Fitting an antibody to a helical face of salmonid rapsyn

A helical surface that mixes greasy and charged side chains poses two problems at once. A binder has to cover the nonpolar patches closely enough to displace water, and it has to offer partners to the polar groups it buries along the way. The surface here belongs to a rapsyn myristoylation/linker region N-terminal domain-containing protein from Salmonidae, and the binder is an antibody Fv. The structures and binding effects described below may be plausible, but they are all predictions and none has been measured.

The target sequence: MGQDQTKQQVEKGLKLYQANQTDKALHVWTKVLEKTSDPGGKFRVLGCLITAHSEMGKYKEMLKVKQRERESPCQIH

The starting Fv: VH: EVQLQQSGAELVKPGASVKLSCKASGYTSPYEFIHWVKQRPGRGLEWIGRINPHFDLIKYNLKFKSKATLTVDKPSSTAYMQLSSLTSEDSAVYYCARMDLGTDDGFDYWGQGTTLTVSS VL: QAVVTQESALTTSPGETVTLTCRSSTGAVTEGYNANWVQEKPRHLFTGLIGGTSNRLPGVPARFSGSLIGNKAALTITGAQTEDEAIYFCALLINTQWVFGGGTKLTVL

Co-folded model of the target and the binder:
């Protein structure tokens, strides 16, 4: 999954999230994480996944995503 | 140390809009959310919503979806909450609070509050 | 709509251990509710104490601890001090929505 498709799918997830369909947004963002070759998109979708798992009460899943984020290169600061 | 400095007290007329601000200073992170909370005497605390501008994530309490609009000006590290169509029910003290989902998942820093009075 | 319930008031003495509780109308409080505890002192001074059920926030004294007890979130103050006299709010993340309890006024005599 390239940079343009990654951006499109992240935005699709954001629209679902804004529509209070967090479970569907989770599904979209999980697929992006599995398929993307775009490091910037990967970092963004990890943040979205942490937030979505937290809101869904999926504490263990949230912690797993946090651990995976700590293993990725930091793109900010 | 993180500090949240809120804008000053507001006195406004019913039907108007107001924009409250919350400026963050000190260390920031990409997982930082700014939450907004309403306090009225005898009514406890009500969560209004939260915003993370880094990931474009905004969530509202459904009761406030048509009342409040959350934005951030990232260069100034300032979060805003606009309240529209004001009524006396909107008179309250409004707080911003930070939660960093990358660390302790807690409301770790709070602003000093902004008193809003809606008076005819 | 979910309701989060706390004791309205508790009284303790300096040196005593006191536990405040936080119950949800939606069922047993789990780690997924991300229980938070916040202290309000006079003149609207809010301080976060606990996040993520049991994570003590920066600068919070070690006498404050968070846990799950039975079906409730709990804040325990081990060796209460006079400066702990305050109102304590819990907040739970329930179905994507943060819900605050009504607050517990703690008196330390």
């Amino acid at each position: 999954m390239g940079q343009d498709q990654t951006k499109q799918q992240v935005e699709k997830g954001l629209k679902l999230y804004q529509a209070n369909q967090t479970d569907k947004a989770l599904h979209v963002w999980t697929k992006v994480l599995e398929k993307t070759s775009d490091p910037g998109g990967k970092f963004r979708v990890l943040g979205c996944l942490i937030t979505a798992h937290s809101e869904m009460g999926k504490y263990k899943e949230m912690l797993k995503v946090k651990q995976r984020e700590r293993e990725s290169p930091c793109q900010i600061h | 140390e993180v500090q949240l400095q809120q804008s000053g007290a507001e006195l406004v007329k019913p039907g108007a809009s107001v924009k409250l601000s919350c400026k963050a200073s000190g260390y920031t992170s990409p997982y930082e959310f700014i939450h907004w909370v309403k306090q009225r005497p005898g009514r406890g605390l009500e969560w209004i919503g939260r915003i993370n501008p880094h990931f474009d994530l905004i969530k509202y309490n459904l009761k406030f979806k048509s009342k409040a609009t959350l934005t951030v000006d990232k260069p100034s590290s300032t979060a805003y909450m606009q309240l529209s169509s004001l009524t006396s029910e909107d008179s309250a003290v409004y707080y911003c609070a930070r939660m960093d989902l990358g660390t302790d998942d807690g409301f770790d820093y709070w602003g000093q509050g902004t008193t809003l009075t809606v008076s005819s | 709509q979910a309701v989060v319930t706390q004791e309205s008031a508790l009284t303790t003495s300096p040196g005593e251990t006191v536990t405040l509780t936080c119950r949800s109308s939606t069922g047993a409080v789990t780690e997924g509710y991300n229980a938070n505890w916040v202290q309000e002192k006079p003149r609207h001074l809010f301080t976060g104490l606990i996040g993520g059920t049991s994570n003590r926030l920066p600068g919070v004294p070690a006498r404050f601890s968070g846990s799950l007890i039975g079906n409730k979130a709990a804040l325990t103050i081990t060796g209460a001090q006079t400066e702990d006299e305050a109102i304590y709010f819990c907040a739970l993340l329930i179905n994507t929505q943060w819900v605050f309890g009504g607050g517990t006024k703690l008196t330390v005599l």

Numbering runs sequentially along each chain rather than following an antibody scheme. Binder residues carry VH or VL, and residues without a chain label belong to the target. At the start, VH CDR2 lies across Y17, F43, R44, G47, C48 and T51, while VH CDR1 and CDR3 reach I50 and T51. Both chains meet E55. Each mutant is compared with the parent, the best design up to that point. Its substitutions arrive together, so any explanation of their separate roles is an inference.

The first mutant is VH D56→Y / VL L93→S / VL T96→H. The aspartate forms a salt bridge with R44, and both VL residues rest against E55, the threonine adding a backbone hydrogen bond. Predicted binding is much weaker. The tyrosine only grazes Q18, the serine has no lasting contact, and the histidine lies against T22. Giving up a charge pair along with the packing around E55 is the likely cost.

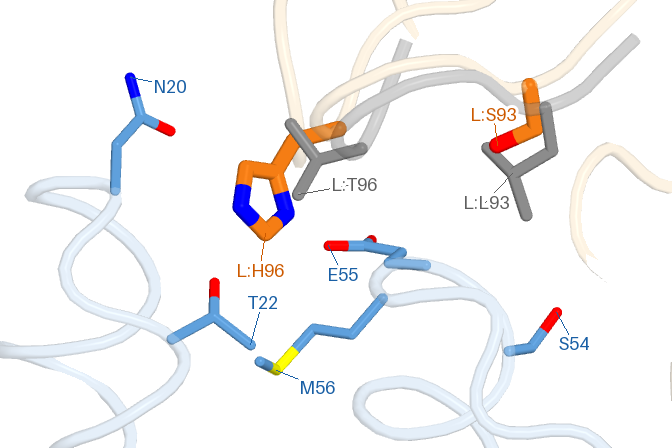
VL T96→H and VL L93→S near target N20, T22 and E55, with old side chains in gray, new ones in orange and target residues in blue. In every panel, a dashed line is a polar contact in that particular model; only those that persist from model to model count as bonds in the text.

Next comes VH H54→E / VH L101→I / VL W98→Y. Of these, only the leucine has steady contacts, lying on I50 and T51 and hydrogen bonding to K66 through its backbone. Predicted binding is essentially unchanged, and the parent stays. The isoleucine keeps the packing and the glutamate reaches F43, while the tyrosine stays clear. Both polar links to K66 disappear, including a salt bridge from VH D105, so gains and losses may cancel.

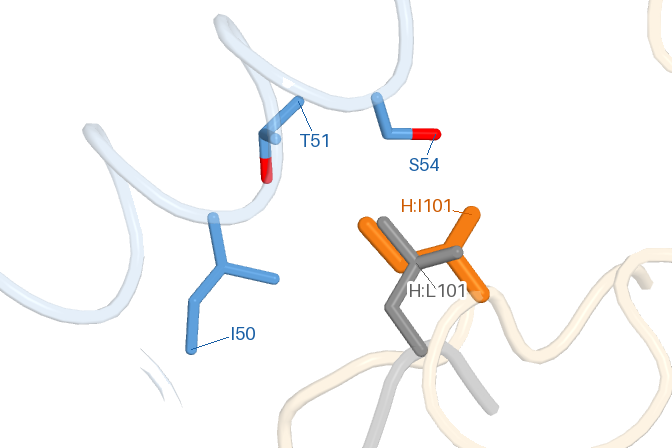
VH L101→I beside target I50, T51 and S54.

In VH H54→Q / VH L57→Y / VL E31→K, the histidine has no regular partner, the leucine nestles among Y17, C48 and T51, and the glutamate touches Y59. This mutant is expected to be a much weaker binder. It has no reliable docked arrangement, so its contacts cannot be read. One possibility is that tyrosine is too long and polar for the leucine's recess.

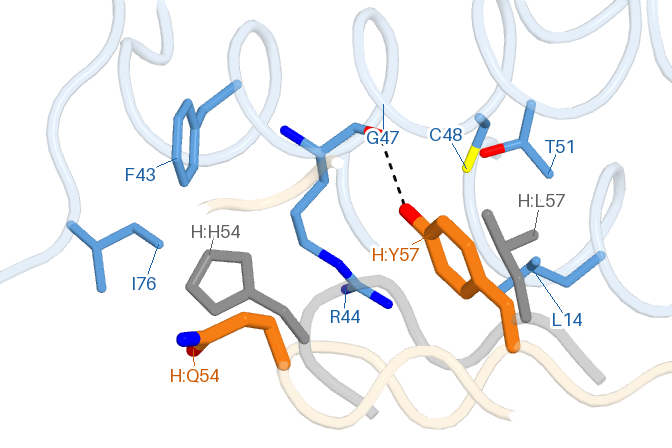
VH L57→Y and VH H54→Q with target L14, F43, C48 and T51.

VH R50→N / VH D56→E / VH D105→N / VL G32→L alters residues that form salt bridges with E55, R44 and K66, respectively, plus a glycine that skims S54, G57 and Y59. The set is computed to be unfavorable. Glutamate preserves the R44 bridge and leucine settles on G57 and Y59, but neither asparagine holds on to the target. The new packing apparently does not repay the combined polar losses.

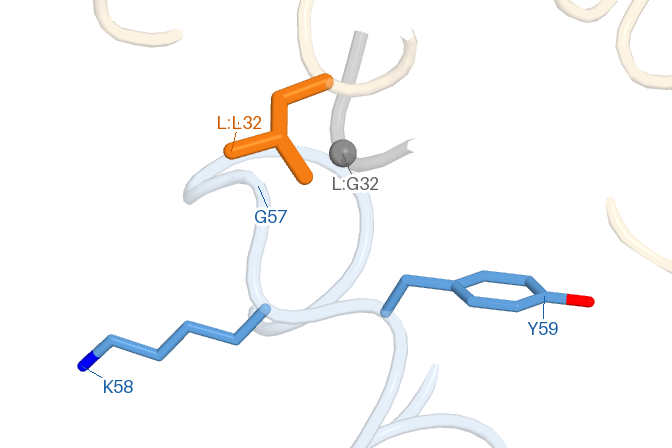
VL G32→L next to target G57, K58 and Y59.

VH L101→I / VH G102→L / VL Q97→L replaces the leucine on I50 and T51, a glycine that brushes R70, and a glutamine with no stable contact. Predicted binding is stronger, and this becomes the parent. The isoleucine sits on T51, VH L102 lightly touches I50, M62 and K66, and VL L97 approaches N20. Elsewhere, VH L57 reaches W29 and VH Y60 meets Q18, while the polar links to K66 are lost again. VH L101→I also appeared in the neutral mutant, which hints that the added leucines contribute, perhaps by covering more surface.

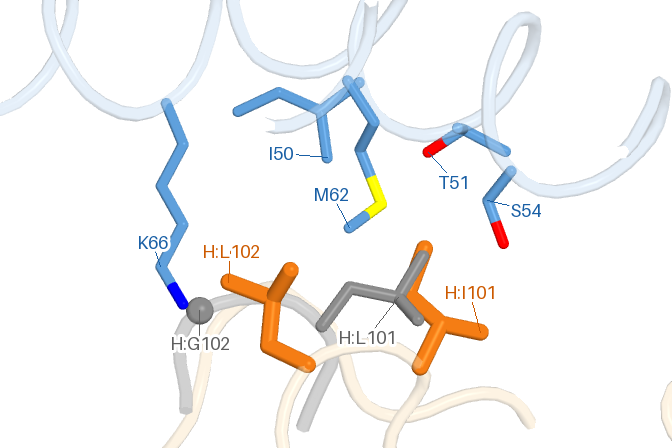
VH L101→I and VH G102→L with target I50, T51, M62 and K66.

On this background comes VH Y31→L / VH F55→Y / VL L93→V / VL T96→L. The tyrosine covers G47 and I50 and hydrogen bonds to E69, while the phenylalanine spans F43, R44 and G47. Both VL residues touch E55, and the threonine also touches T22. The result is expected to be a weaker binder. VH L31 keeps the packing but cannot make the hydrogen bond, and VH Y55 trades F43 for C48. The valine loses E55, though VL L96 touches it and N20. Several modest losses probably outweigh the new hydrogen bonds to N20 from VH K59 and VL N95.

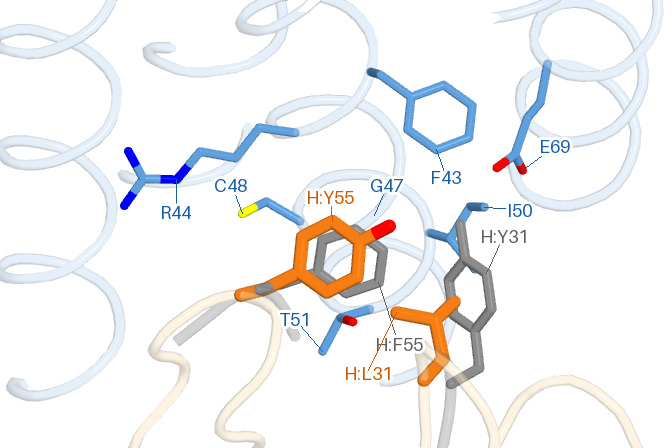
VH F55→Y and VH Y31→L near target F43, G47, I50 and E69.

With VH P30→W / VH R50→Y / VL G32→I, the proline has no steady contact in this parent, the arginine pairs with E55, and the glycine skims G57 and Y59. Predicted binding is weaker. Tryptophan reaches F43, tyrosine hydrogen bonds to E55, and isoleucine finds no partner. Meanwhile, VH L57, VH K59 and VH Y60 lose their contacts with W29, T22 and Q18, suggesting that the changes unseat that stretch of VH.

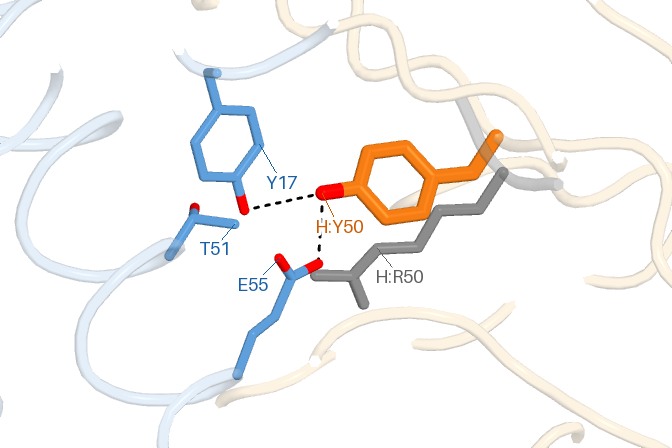
VH R50→Y with target Y17, T51 and E55.

VH P53→A / VL L93→M / VL T96→G changes a proline that stays off the target, the leucine against E55, and the threonine against T22 and E55. This combination is computed to be favorable and is carried forward. Methionine still lies on E55, glycine barely reaches it, and alanine makes no contact. The contacts do not explain the gain, though a flexible methionine and the room left by glycine may let VL CDR3 settle more comfortably.

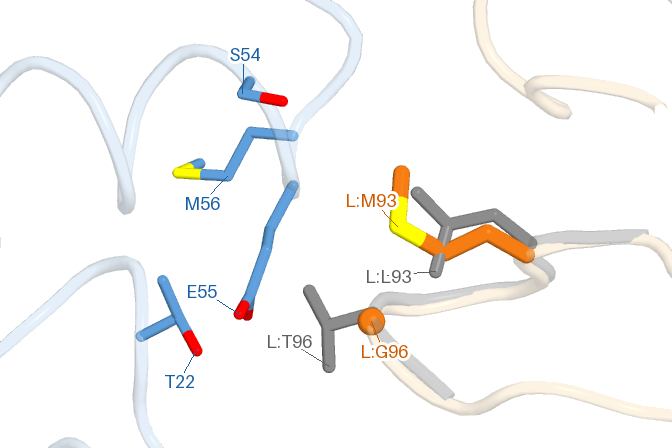
VL T96→G and VL L93→M beside target T22, S54, E55 and M56.

In VH R50→N / VH H54→K / VH T103→D / VH D104→T, the arginine bridges to E55, the histidine just grazes F43, and the two CDR3 residues have no lasting contacts. The mutant is expected to be a stronger binder and takes over as parent. Lysine now lies against F43, plausibly using its hydrocarbon stem, while the other new residues stay off the target. VH R50→N has now appeared in both an unfavorable and a favorable set, so the arginine's bridge seems dispensable here, perhaps because VH K59 also pairs with E55.

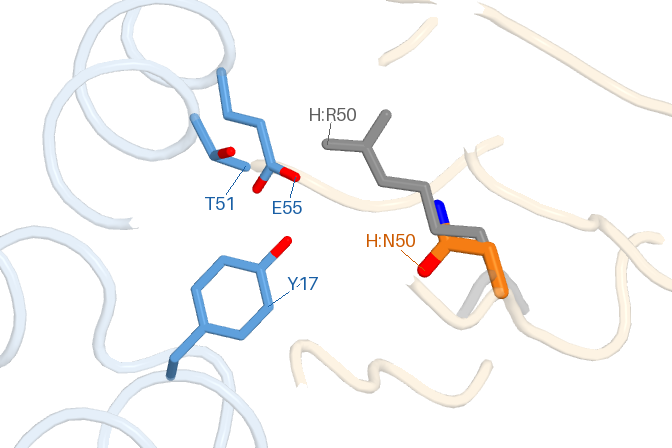
VH R50→N near target Y17, T51 and E55.

VH F55→Y / VH I58→V / VL N95→S involves the ring over F43, R44 and G47, an isoleucine against Q18, and an asparagine whose backbone hydrogen bonds to N20. Predicted binding is weaker. Serine keeps that bond, but valine only skims Y17 and Q18. The tyrosine gains a hydrogen bond to E69, yet both it and VH K54 lose F43. As with the earlier tyrosine here, uncovering F43 may be part of the penalty.

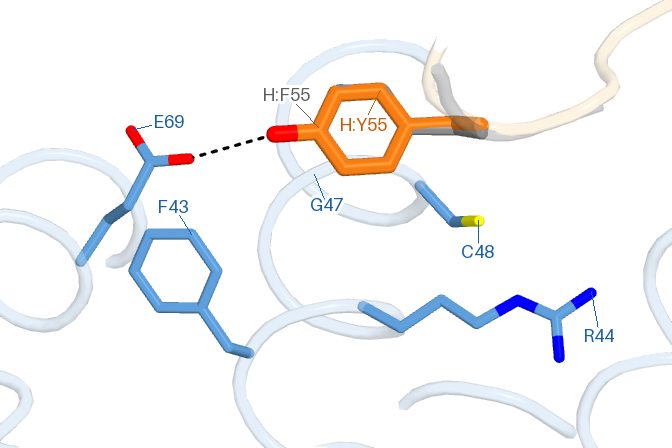
VH F55→Y with target F43, R44, G47 and E69.

The next set is VH I58→G / VH I101→L / VL G32→L / VL G96→N. The isoleucines rest on Q18 and T51, respectively. VL G32 has no steady contact, and VL G96 brushes N20 and E55. The changes are computed to be strongly unfavorable, and no dependable binding geometry emerges. Glycine could loosen VH CDR2 while the larger VL side chains crowd the interface, but that remains a guess.

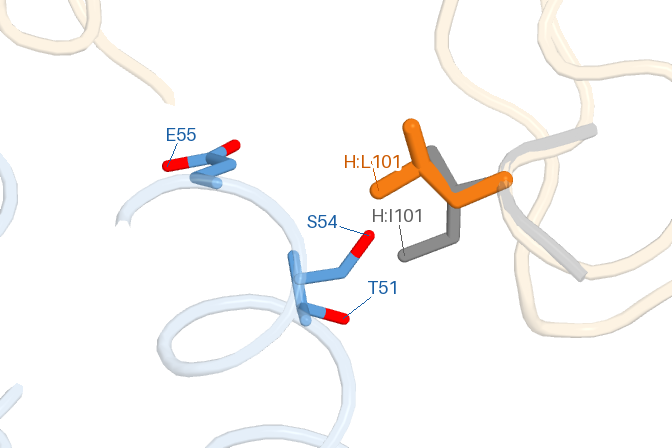
VH I101→L near target T51, S54 and E55.

VH F55→W / VH I101→M / VL G96→K replaces the ring on F43, R44 and G47, the isoleucine on T51, and the glycine near N20 and E55. This is expected to be a weaker binder. Tryptophan retains the ring's partners, methionine leaves T51 and makes a backbone hydrogen bond to K66, and lysine engages N20, T22, E55 and M56. The Fv shifts, recovering the VH D105 bridge to K66 but pulling VH Y31 off G47 and VH I58 off Q18. The new contacts seem to come at the expense of the original fit.

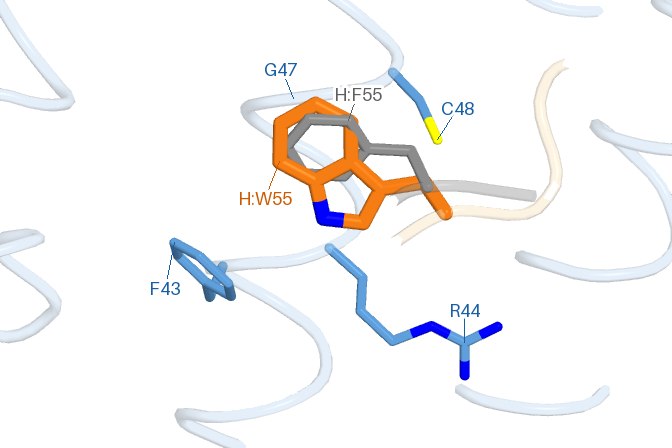
VH F55→W against target F43, R44, G47 and C48.

VH F33→V / VH F55→L / VH D56→K / VL L97→Q changes the ring on T51, the ring over F43, R44 and G47, the salt bridge partner of R44, and a leucine that now rests on N20. Predicted binding is far weaker. Valine falls short of T51, VH L55 holds only G47, and glutamine scarcely touches N20. Lysine puts a positive charge beside R44, so repulsion probably compounds the lost packing.

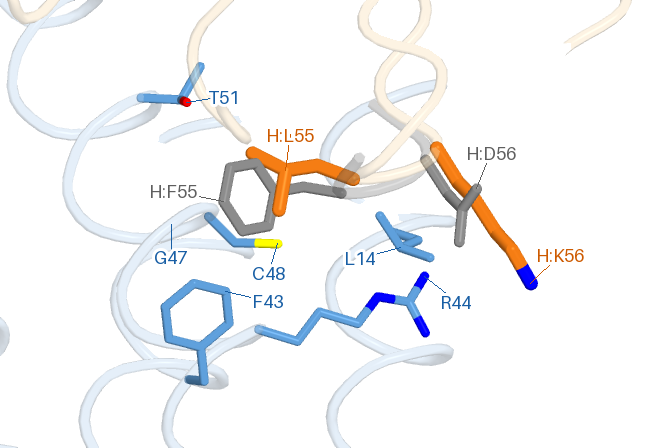
VH F55→L and VH D56→K near target F43, R44 and G47.

VH F55→L / VH L57→F / VH I58→V stays within CDR2. The original residues cover, in order, the F43, R44 and G47 patch, a recess lined by L14, Y17, W29, C48 and T51, and the side of Q18. The set is computed to be highly unfavorable. VH L55 keeps its patch, but VH F57 misses W29 and the valine hardly reaches Q18. The Fv moves, and VH K59 loses its packing on Y17 and its hydrogen bond to N20. All three replacements are hydrophobic, which points to shape as the problem.

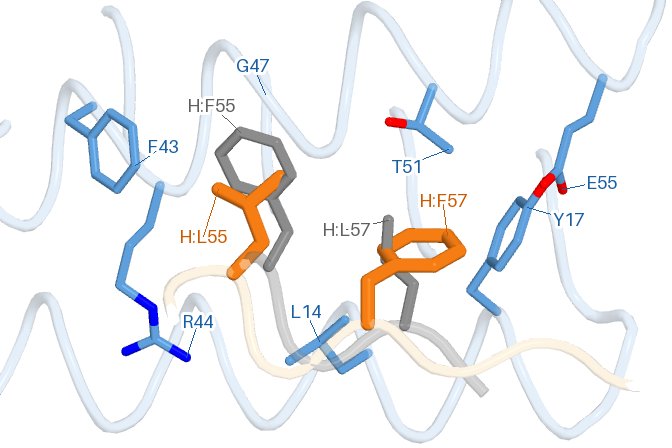
VH L57→F and VH F55→L among target L14, Y17, F43, G47 and T51.

VH F55→W / VH I58→T / VH K59→M again replaces the residues over F43 and Q18. It also removes a lysine that lies along Y17 and N20, hydrogen bonds to N20 and T22, and pairs with E55. A much weaker binder is expected, and its placement on the target is uncertain. Methionine can mimic the lysine's stem but not its charged tip, a loss that may matter especially now that VH R50 is gone.

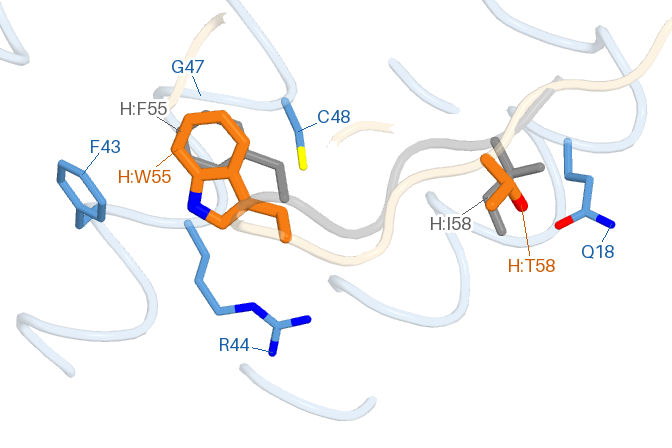
VH F55→W and VH I58→T, laid onto the parent's pose, with target Q18, F43, R44 and G47.

VH I101→L / VL M93→L / VL G96→T restores three starting residues. In the parent, the isoleucine touches T51, the methionine lies on E55, and the glycine skims N20 and E55. Predicted binding is weaker. VH L101 touches T51 and S54, but VL L93 misses E55 and the threonine only brushes T22 and E55. VH K59 also loses N20, and VH L102 loses I50. The parent's residues may help, as a group, by keeping their neighbors in position.

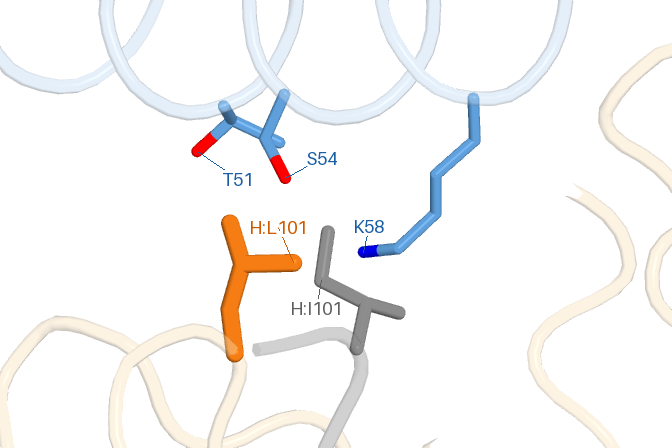
VH I101→L beside target T51, S54 and K58.

VH F55→E / VH L57→V / VH L102→W changes the ring over F43, the leucine in the recess by W29, and a leucine now settled on I50 and M62. The combination is computed to be strongly unfavorable, with no trustworthy docked structure. Plausibly, glutamate suits the nonpolar patch poorly even with R44 nearby, valine underfills the recess, and tryptophan needs more room than is available.

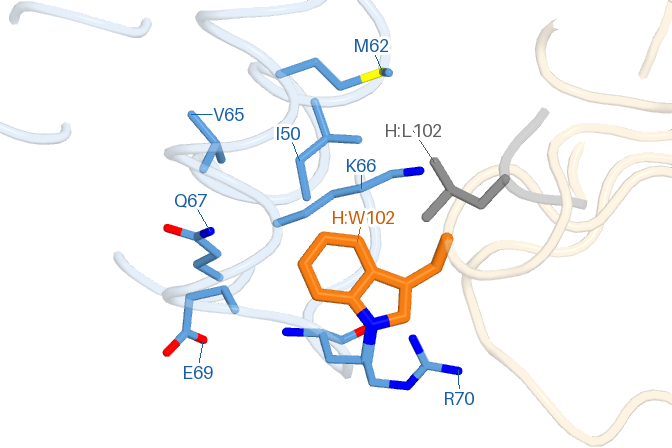
VH L102→W near target I50, M62, K66 and R70.

The best design overall is therefore the parent established by the ninth mutant. Relative to the start, it carries VH R50→N / VH P53→A / VH H54→K / VH L101→I / VH G102→L / VH T103→D / VH D104→T / VL L93→M / VL T96→G / VL Q97→L. Its predicted binding is much stronger than that of the starting Fv, and its interface is modelled with confidence.

Its sequence: VH: EVQLQQSGAELVKPGASVKLSCKASGYTSPYEFIHWVKQRPGRGLEWIGNINAKFDLIKYNLKFKSKATLTVDKPSSTAYMQLSSLTSEDSAVYYCARMDILDTDGFDYWGQGTTLTVSS VL: QAVVTQESALTTSPGETVTLTCRSSTGAVTEGYNANWVQEKPRHLFTGLIGGTSNRLPGVPARFSGSLIGNKAALTITGAQTEDEAIYFCALMINGLWVFGGGTKLTVL

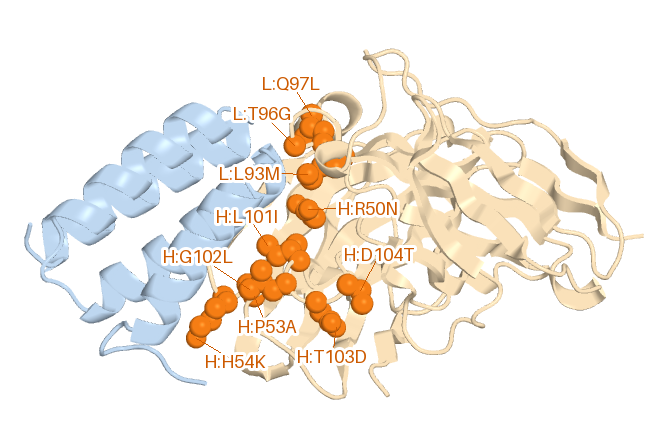
The final complex, with the target in pale blue, the binder in pale orange and side chains that differ from the start as orange spheres.

The predictions favor an interface built on VH CDR2. They prefer phenylalanine at VH 55 over F43 and the exposed backbone of G47, aspartate at VH 56 facing R44, leucine at VH 57 in the recess by W29, and isoleucine at VH 58 against Q18. Lysine at VH 59 ties together N20, T22 and E55. Every mutant that alters one of these positions has weaker predicted binding, although none tests a single substitution alone.

Around that core, the favored design keeps aromatic rings at VH 31 and VH 33 on G47, I50 and T51, and lays the lysine at VH 54 against F43. Medium aliphatic side chains at VH 101 and VH 102 cover T51, I50 and M62. In VL CDR3, the preference is for methionine at 93 against E55, glycine at 96 and leucine at 97 by N20. The salt bridges from VH R50 and VH D105 appear expendable. The predictions argue against positive charge at VH 56, resized side chains at VH 55 and VH 57, shortening VH 58, and bulk at VL 32 or VL 96, even when a larger residue gains contacts of its own.